The target was a MazG nucleotide pyrophosphohydrolase domain-containing protein from Caldanaerobius, possibly just one domain of it. Its binding site lay on helices and mixed aromatic and aliphatic side chains with polar and charged ones.

Target sequence: MIKEMEERIDRLLIDKGFKKEWDMIYTSLSRDWGEQFAMKVLKFYLMALITSEIGEYINAVKKGLGAQEEQEEWADIFIRLMNIPILDRFDAQKAVEGKMDKNEKRPYMYGTPQEGKR

The starting design was a 92-residue minibinder: MSEEEKERLKELFDEVLDEIDSPADLMKFALLVRLDLRLREKRKRKGGDEEISGKEIAEHILEAFKEIDENPDEIPSEEEIKEKAEEIAERI

Predicted complex (target, then binder):
Amino acid sequence: MIKEMEERIDRLLIDKGFKKEWDMIYTSLSRDWGEQFAMKVLKFYLMALITSEIGEYINAVKKGLGAQEEQEEWADIFIRLMNIPILDRFDAQKAVEGKMDKNEKRPYMYGTPQEGKR
Amino acid sequence: MSEEEKERLKELFDEVLDEIDSPADLMKFALLVRLDLRLREKRKRKGGDEEISGKEIAEHILEAFKEIDENPDEIPSEEEIKEKAEEIAERI
């Protein structure tokens, strides 16, 4: 389940000091420029780190490092992606299930899957 | 940080946020976040009274942004971003 993986990733972030880094960024920015700005900055920062993981996956494919390495880099993308619901405190499984429900109801005849809106 | 430094950094945060359109723009934003954190740590260790010129900060940041723009297909790792921010903080 996505929820169980989210909990496991949350423990990793605590144990390896990543949440402490987020707290340092958040505390400094919120003190100077407010909590809404600090959260916005932290979300964009996490999006940048997800992009960095995608770059590592691209590199693994381009260099032909093999299926195991490619799968590991892909897993890093997923793990980093889960940081956003942990930071923003929303239920990632519920969000994904809700979006899947909408996607499964899309009429094939009148559009392609990409015609749906987020 | 001095009030002048805070104002300059806030202006840069706002400018970069308003113009994010590509992976390179996100990398610039990540660099800015790491640099801000590093400068605040540097100030803390030196007693908090040291002022860093806002002009020098902007000049070094813009130079680093050019490097990112010159290699838009090379998305830096988290560690490379941290290292670059450290290099900039040491020059300042």
């Amino acid at each position: 389940m996505i929820k169980e993986m989210e909990e496991r990733i949350d423990r990793l972030l605590i144990d390896k000091g990543f949440k402490k880094e987020w707290d340092m960024i958040y505390t400094s920015l919120s003190r100077d420029w407010g909590e809404q700005f600090a959260m916005k900055v932290l979300k964009f920062y996490l999006m940048a780190l997800i992009t960095s993981e995608i770059g590592e996956y691209i590199n693994a494919v381009k260099k032909g490092l093999g299926a195991q390495e490619e799968q590991e880099e892909w897993a890093d993308i997923f793990i980093r992606l889960m940081n956003i619901p942990i930071l923003d405190r929303f239920d990632a499984q519920k969000a994904v299930e809700g979006k899947m429900d909408k996607n499964e109801k899309r009429p094939y005849m009148y559009g392609t899957p990409q015609e749906g809106k987020r | 940080m001095s009030e002048e430094e805070k104002e300059r950094l806030k202006e840069l945060f706002d400018e970069v946020l308003d113009e994010i359109d590509s992976p390179a723009d996100l990398m610039k934003f990540a660099l800015l976040v790491r640099l801000d954190l590093r400068l605040r740590e540097k100030r803390k260790r030196k007693g908090g009274d040291e002022e860093i010129s806002g002009k020098e900060i902007a000049e070094h940041i813009l130079e680093a942004f050019k490097e990112i723009d010159e290699n838009p297909d090379e998305i830096p790792s988290e560690e490379e971003i941290k290292e670059k921010a450290e290099e900039i903080a040491e020059r300042i």

Every structure and binding outcome here came from computation, with no experiment behind it. Each trial edited the best design so far, called the reference, and was compared with it. Edits were carried forward only when they produced a new reference.

Trial 1 made the edit Pro76Leu in a binder loop, where the proline had a backbone hydrogen bond with target Ser52. Predicted affinity rose, and this design became the reference. Leucine kept that bond, while binder Glu78 lost its own to Ser52 and binder Leu9 lost contact with target Trp33. These contacts did not explain the gain, though removing proline's rigid ring may have let the loop settle better.

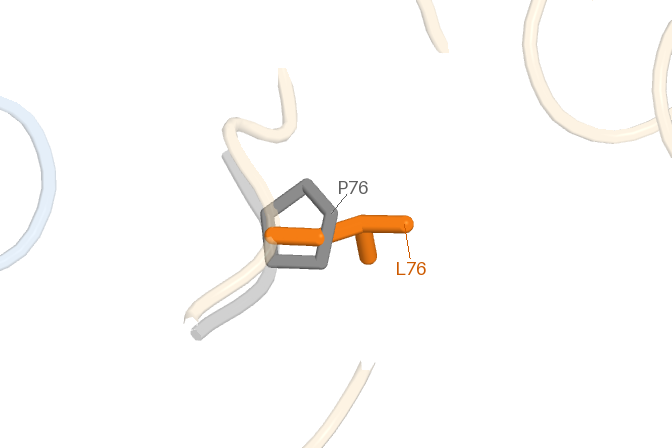
Pro76Leu, with the old side chain gray and the new one orange; target residues, blue in these close-ups, are too distant to appear here. The close-ups each come from a single predicted structure, whose polar contacts are dashed; the text goes by what most predictions agree on, which may be fewer bonds.

Trial 2 tested Asp36Phe in the binder's second helix, where aspartate only grazed target Leu29 and Trp33. The modelled interaction got weaker. Phenylalanine packed against both and against target Ser28, so added contact did not ensure improvement. A large nonpolar ring may have suited this partly polar patch poorly.

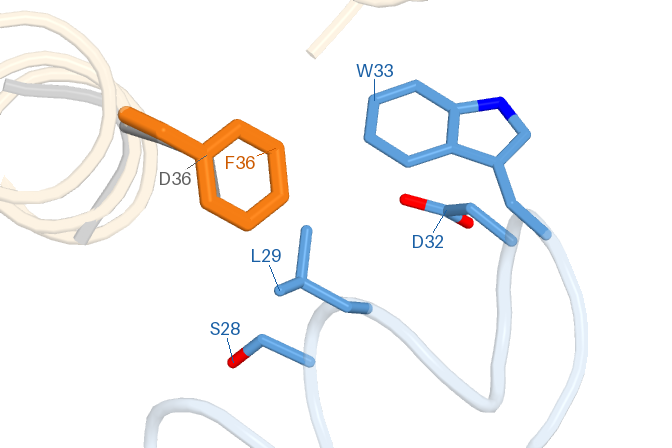
Asp36Phe beside target Ser28, Leu29, Asp32 and Trp33.

Trial 3 combined Leu17Trp, Arg34Asn, Arg40Thr and Ile75Thr. Leu17 had rested on target Lys40 and Phe44, and Ile75 on Thr51 and Gly55. The arginines had formed salt bridges, Arg34 with target Glu21 and Arg40 with Asp32. Predicted affinity fell sharply. Tryptophan kept leucine's partners, but both salt bridges and the Gly55 contact vanished. Losing the charge pairs may have contributed, although no edit could be blamed individually.

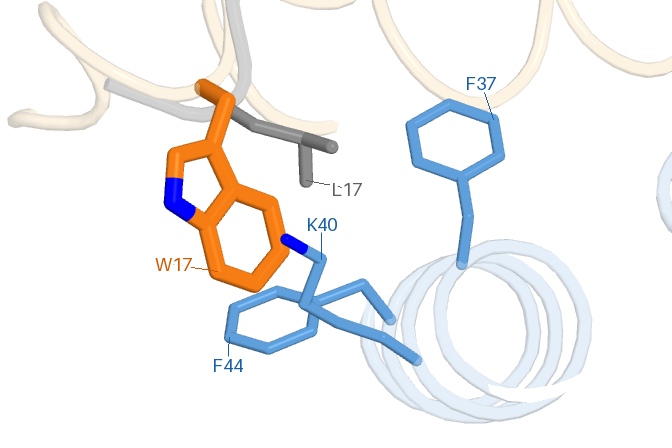
Leu17Trp with target Phe37, Lys40 and Phe44.

Trial 4 introduced Ile20Leu in the loop after the binder's first helix, where isoleucine lay against target Phe44. The design came out behind in the prediction. Leucine still touched Phe44, so the contacts offered no explanation. Isoleucine, which branches closer to the backbone, perhaps fitted the loop better.

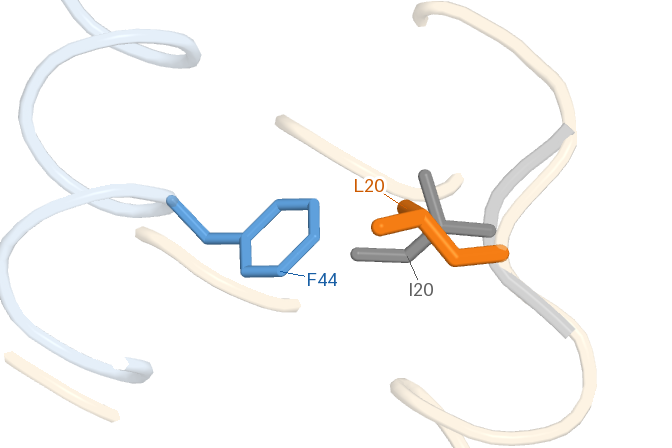
Ile20Leu next to target Phe44.

In trial 5, Val33Ser replaced a second-helix valine that sat against target Ile25 and Tyr45. The result was expected to be a much weaker binder. Serine reached only Tyr45, and binder Phe29 lost its contact with that tyrosine. A small hydroxyl side chain was probably a poor filler for this hydrophobic space.

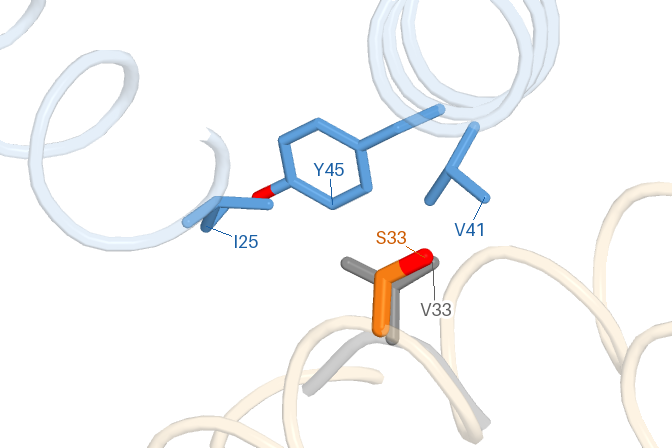
Val33Ser among target Ile25, Val41 and Tyr45.

Trial 6 made the edit Met27Phe on the same helix, where methionine touched target Ala48 and Thr51. By the model, binding became far less likely. Phenylalanine retained only Thr51, and binder Phe29 again came away from target Tyr45. The rigid ring may have been hard to accommodate where a flexible chain had fitted.

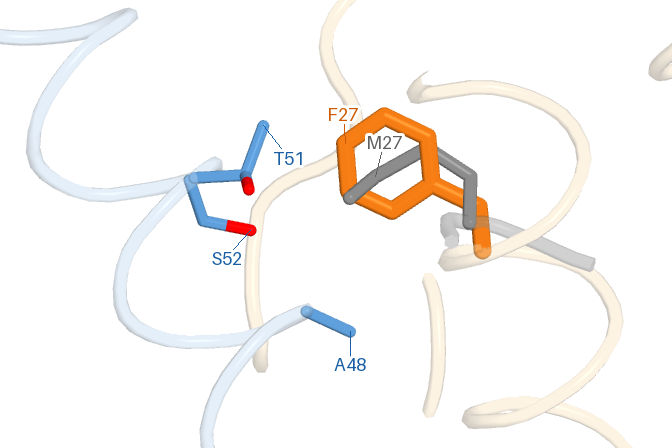
Met27Phe near target Ala48, Thr51 and Ser52.

Trial 7 brought together Lys6Leu, Lys10Asn, Val33Phe and Ser77Gln. Lys6 had formed a salt bridge with target Asp32, and Lys10 had lain across Trp33 and Phe37. Val33 had met target Ile25 and Tyr45, while Ser77 skimmed Ser52 and Glu56. The modelled interaction got much weaker. Phenylalanine added target Val41 and Leu42, and glutamine hydrogen-bonded to Glu56. However, the salt bridge and position 10's Phe37 contact disappeared, and binder Leu37 and Arg40 lost packing. Those losses, or crowding by the new ring, may have outweighed the additions.

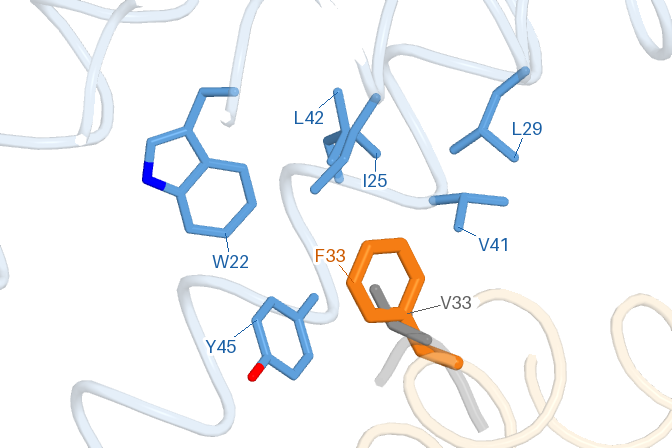
Val33Phe surrounded by target Trp22, Ile25, Leu29, Val41, Leu42 and Tyr45.

Trial 8 tested Lys10Val alone, changing the first-helix lysine that spanned target Trp33 and Phe37. Predicted affinity dropped steeply. Valine touched only Trp33, as asparagine had. Lysine's long hydrocarbon stem can pack against aromatic rings, and the shorter replacements apparently lacked the reach to cover both.

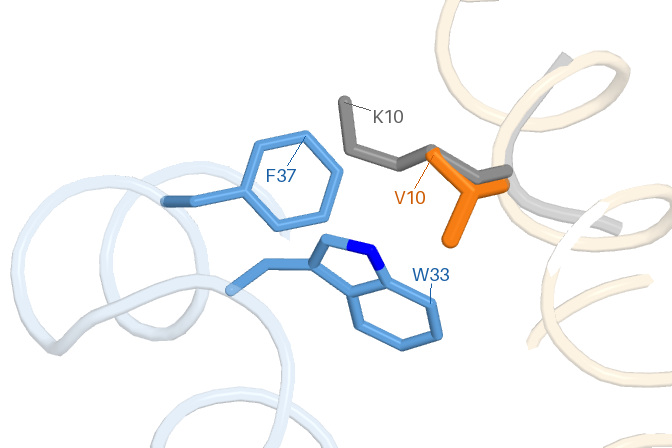
Lys10Val with target Trp33 and Phe37.

Trial 9 introduced Leu17Tyr in the first helix, where leucine contacted target Lys40 and Phe44. This design came out far behind in the prediction. Tyrosine kept both partners, but binder Phe29 lost target Tyr45. A bulky aromatic here may have disturbed the neighboring packing, which would also fit the earlier tryptophan result.

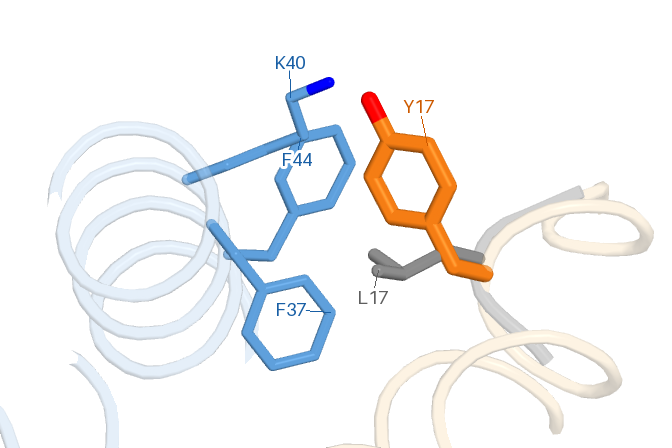
Leu17Tyr beside target Phe37, Lys40 and Phe44.

Trial 10 changed the second helix with Met27Gln, Phe29Leu, Arg34Gln and Asp36Gln. Met27 had touched target Ala48 and Thr51, and Phe29 had touched Val41, Phe44 and Tyr45. Arg34 had paired with target Glu21 and hydrogen-bonded to Tyr45, while Asp36 brushed Leu29 and Trp33. The design was expected to be a stronger binder and became the reference, carrying all four edits forward.

Binder Gln27 had no stable target contact, and binder Leu29 kept only Phe44. Gln34 hydrogen-bonded to target Glu21 and Tyr45, while Gln36 bonded to target Ser28 and packed against target Leu29. On the first helix, binder Lys6 and Leu9 gained contact with target Trp33, and Phe13 with target Leu29. The glutamine bonds and closer seating of that helix plausibly helped, but the credit belonged to the set. Evidently the Met27 contacts and the Arg34 salt bridge were replaceable in this combination.

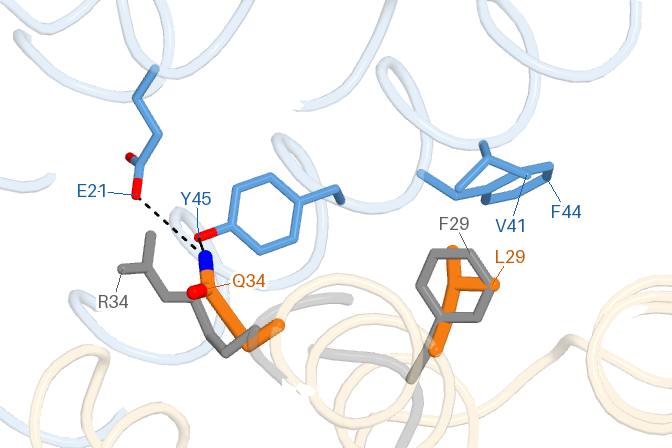
Phe29Leu and Arg34Gln with target Glu21, Val41, Phe44 and Tyr45.

Trial 11 made the edit Lys82Arg in the binder's fourth helix, where lysine formed a salt bridge with target Glu21. Predicted affinity was essentially unchanged, so the reference stayed. Arginine preserved the bridge, although binder Leu9 lost target Trp33. Either positive side chain seemed adequate.

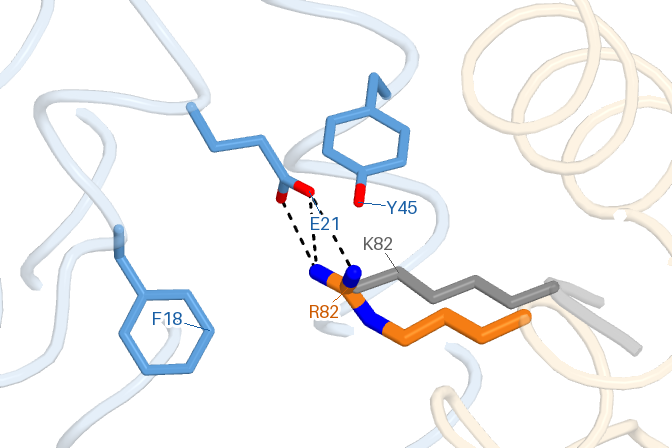
Lys82Arg near target Phe18, Glu21 and Tyr45.

In trial 12, Ile75Val shortened a loop residue that rested on target Thr51 and Gly55. The design came out about level in the prediction and was not adopted. Valine kept Thr51 alone, suggesting that the Gly55 contact contributed little.

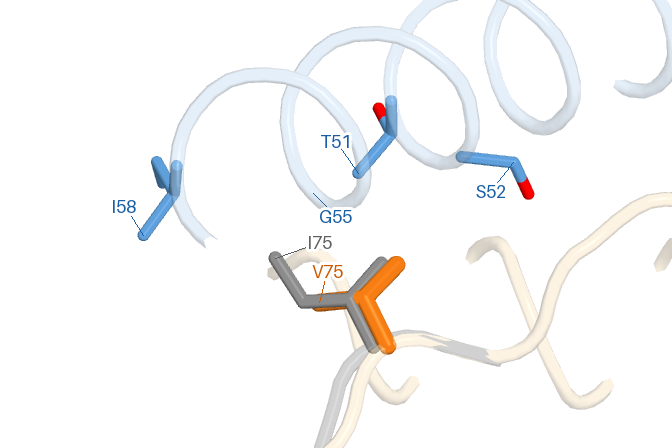
Ile75Val with target Thr51, Ser52, Gly55 and Ile58.

Trial 13 tested Leu26Val in the second helix, where leucine nestled against target Phe44, Met47 and Ala48. The modelled interaction weakened. Valine touched Ala48 and Thr51, giving up the two large hydrophobic partners. Binder Gln36 gained contacts with target Asp32 and Trp33, while Lys6 lost Trp33. The shorter side chain probably left the patch around Phe44 less well filled.

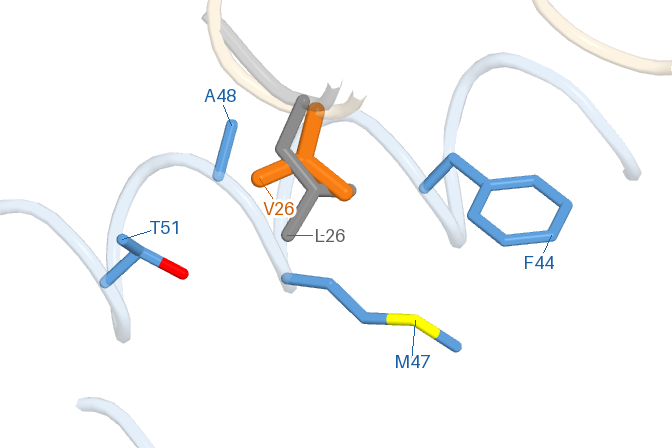
Leu26Val among target Phe44, Met47, Ala48 and Thr51.

Trial 14 combined Lys6Phe, Phe13Tyr, Leu29Ala and Ala30Val. Lys6 had engaged target Asp32 and Trp33, and Phe13 had sat among target Leu29, Trp33, Phe37 and Val41. Binder Leu29 and Ala30 had touched target Phe44 and Tyr45, respectively. The design was far less likely to bind, by the model. No reliable bound arrangement emerged, so new contacts could not be read. A lost charge pair, a buried hydroxyl or altered side-chain sizes could each have been responsible.

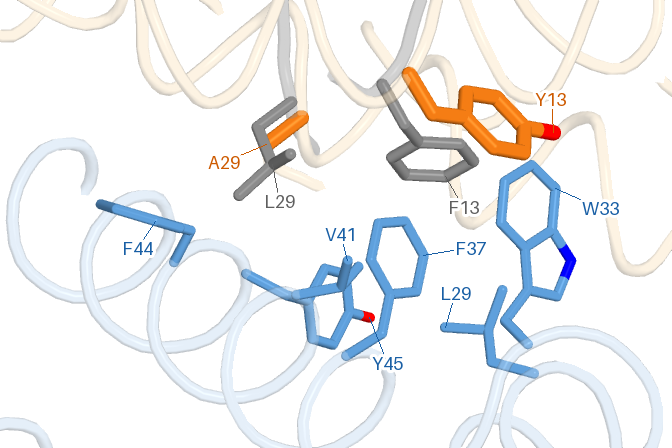
Phe13Tyr and Leu29Ala with target Leu29, Trp33, Phe37, Val41, Phe44 and Tyr45.

Trial 15 applied Phe13Leu, Ile20Phe, Gln34Phe and Ile75Gln. Phe13 had occupied the hydrophobic cluster around target Trp33, and Ile20 had touched Phe44. Gln34 had bonded to target Glu21 and Tyr45, while Ile75 lay on Thr51 and Gly55. Predicted affinity fell a long way. Leu13 retained only target Phe37 and Val41, Phe34 traded hydrogen bonds for packing, and Gln75 made no lasting contact. Phe20 added target Ala48, apparently too little to offset the other changes.

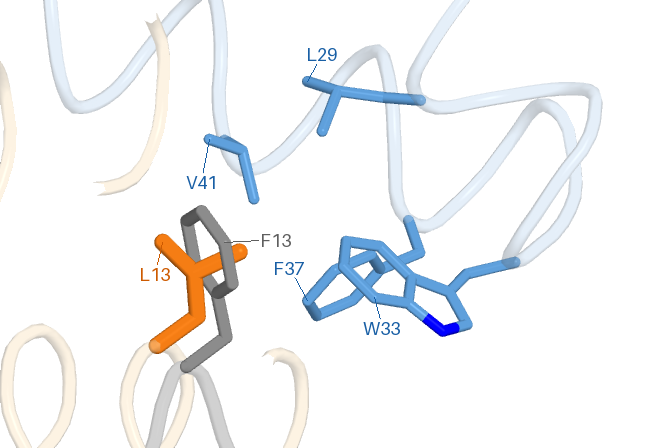
Phe13Leu facing target Leu29, Trp33, Phe37 and Val41.

Trial 16 comprised Leu17Trp, Leu29Ile, Gln34Ile and Gln36Trp. Both leucines had touched target Phe44, with Leu17 also reaching Phe37. Gln34 had hydrogen-bonded to target Glu21 and Tyr45, and Gln36 to Ser28. A much weaker binder was expected. Ile29 kept Phe44, Trp17 exchanged Phe37 for Lys40, and Trp36 packed broadly, but the glutamines' hydrogen bonds were gone. The first-helix contacts gained in trial 10 also disappeared, suggesting that the added bulk may have displaced that helix.

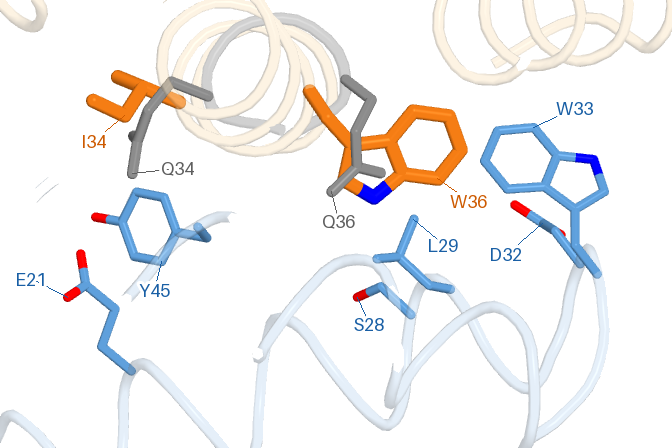
Gln36Trp and Gln34Ile with target Glu21, Ser28, Leu29, Asp32, Trp33 and Tyr45.

Trial 17 joined Leu9Gly, Phe13Leu, Pro23Thr and Gln36Ile. Leu9 and Phe13 had shared target Trp33, with Phe13 also covering Leu29, Phe37 and Val41. Pro23 had touched target Thr51, and Gln36 had bonded to Ser28. The modelled interaction became far weaker. Thr23 kept its partner, but Gly9 and Ile36 hardly reached the target, and Leu13 held only Trp33 and Phe37. Thinner packing and glycine's tendency to destabilize helices may have outweighed a new salt bridge between binder Asp14 and target Lys40.

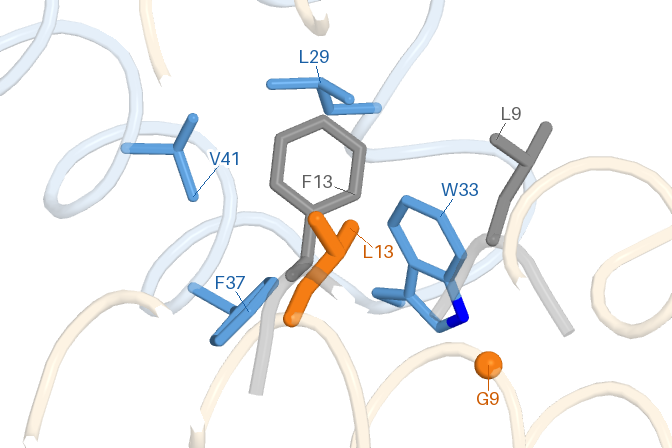
Phe13Leu and Leu9Gly beside target Leu29, Trp33, Phe37 and Val41.

Trial 18 made the edits Arg40Tyr, Ile75Val, Ser77Glu and Glu78Pro. Arg40 had bonded to the backbone of target Ser28 and paired with Asp32, while Glu78 paired with Arg80. Ile75 had touched target Thr51 and Gly55, and Ser77 had grazed Ser52 and Glu56. The design landed far behind in the prediction. Tyr40, Val75 and Pro78 all packed against the target, but both salt bridges were lost, and Glu77 sat near the similarly charged target Glu56. Since Ile75Val alone had been neutral, these charge changes or a proline in the fourth helix were likelier causes.

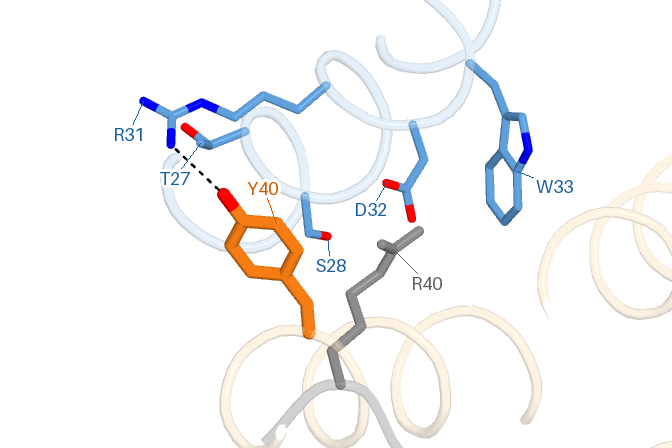
Arg40Tyr near target Thr27, Ser28, Arg31, Asp32 and Trp33.

Trial 19 combined Leu17Thr, Pro23Arg, Leu26Tyr and Glu78Ala. Leu17 had contacted target Phe37 and Phe44, Pro23 had met Thr51, and Leu26 had touched Phe44, Met47 and Ala48. Glu78 had packed on target Leu49 and paired with Arg80. Predicted affinity declined greatly. Tyr26 kept leucine's partners, but Thr17 lost Phe37, and Arg23 and Ala78 made only glancing contact. Reduced packing and the missing salt bridge plausibly contributed, though their effects could not be separated.

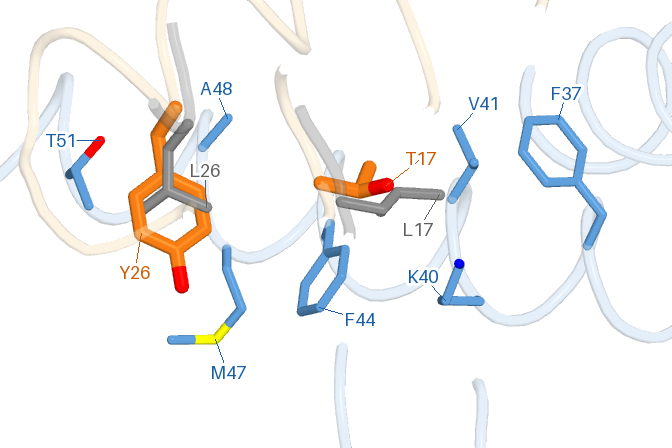
Leu26Tyr and Leu17Thr with target Phe37, Lys40, Val41, Phe44, Met47, Ala48 and Thr51.

The best design overall was the reference from trial 10, carrying Met27Gln, Phe29Leu, Arg34Gln, Asp36Gln and Pro76Leu. It was expected to be a much stronger binder than the starting design, and its interface was predicted with confidence.

Final sequence: MSEEEKERLKELFDEVLDEIDSPADLQKLALLVQLQLRLREKRKRKGGDEEISGKEIAEHILEAFKEIDENPDEILSEEEIKEKAEEIAERI

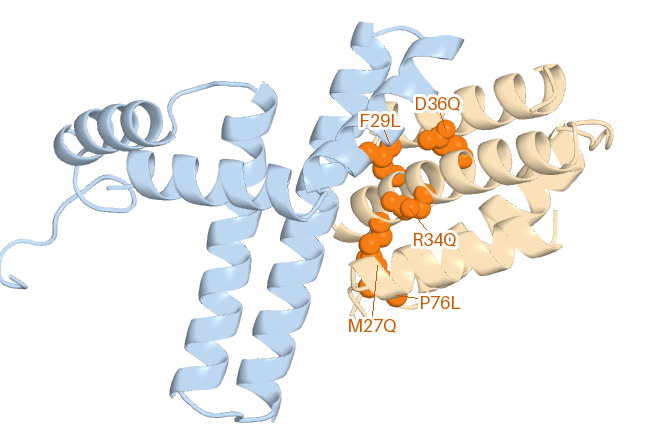
The whole final complex, with the target pale blue, the binder pale orange and side chains that differ from the start as orange spheres.

For this target, the predictions favored closely fitted cover of its hydrophobic surface. Single edits supported long-reaching binder Lys10 across target Trp33 and Phe37, aliphatic Leu17, Ile20 and Leu26 around target Phe44, and Val33 against target Ile25 and Tyr45. Binder Phe13 also appeared important, although it was changed only in combinations. In the binder's loop, position 76 did better with leucine than proline, while position 75 accepted isoleucine or valine.

Around that core, the favored design used polar partners: binder Gln34 for target Glu21 and Tyr45, and Gln36 for target Ser28. It kept salt bridges from binder Lys6 and Arg40 to target Asp32, from Glu78 to target Arg80, and from position 82 to target Glu21, where lysine or arginine served. The predictions argued against aromatic rings at binder positions 17, 27 and 36, shorter side chains at 10 and 26, and serine at 33. Added contacts were no guarantee of higher predicted affinity, and side chains that suited the shape and polarity of each patch generally fared better than bulkier ones.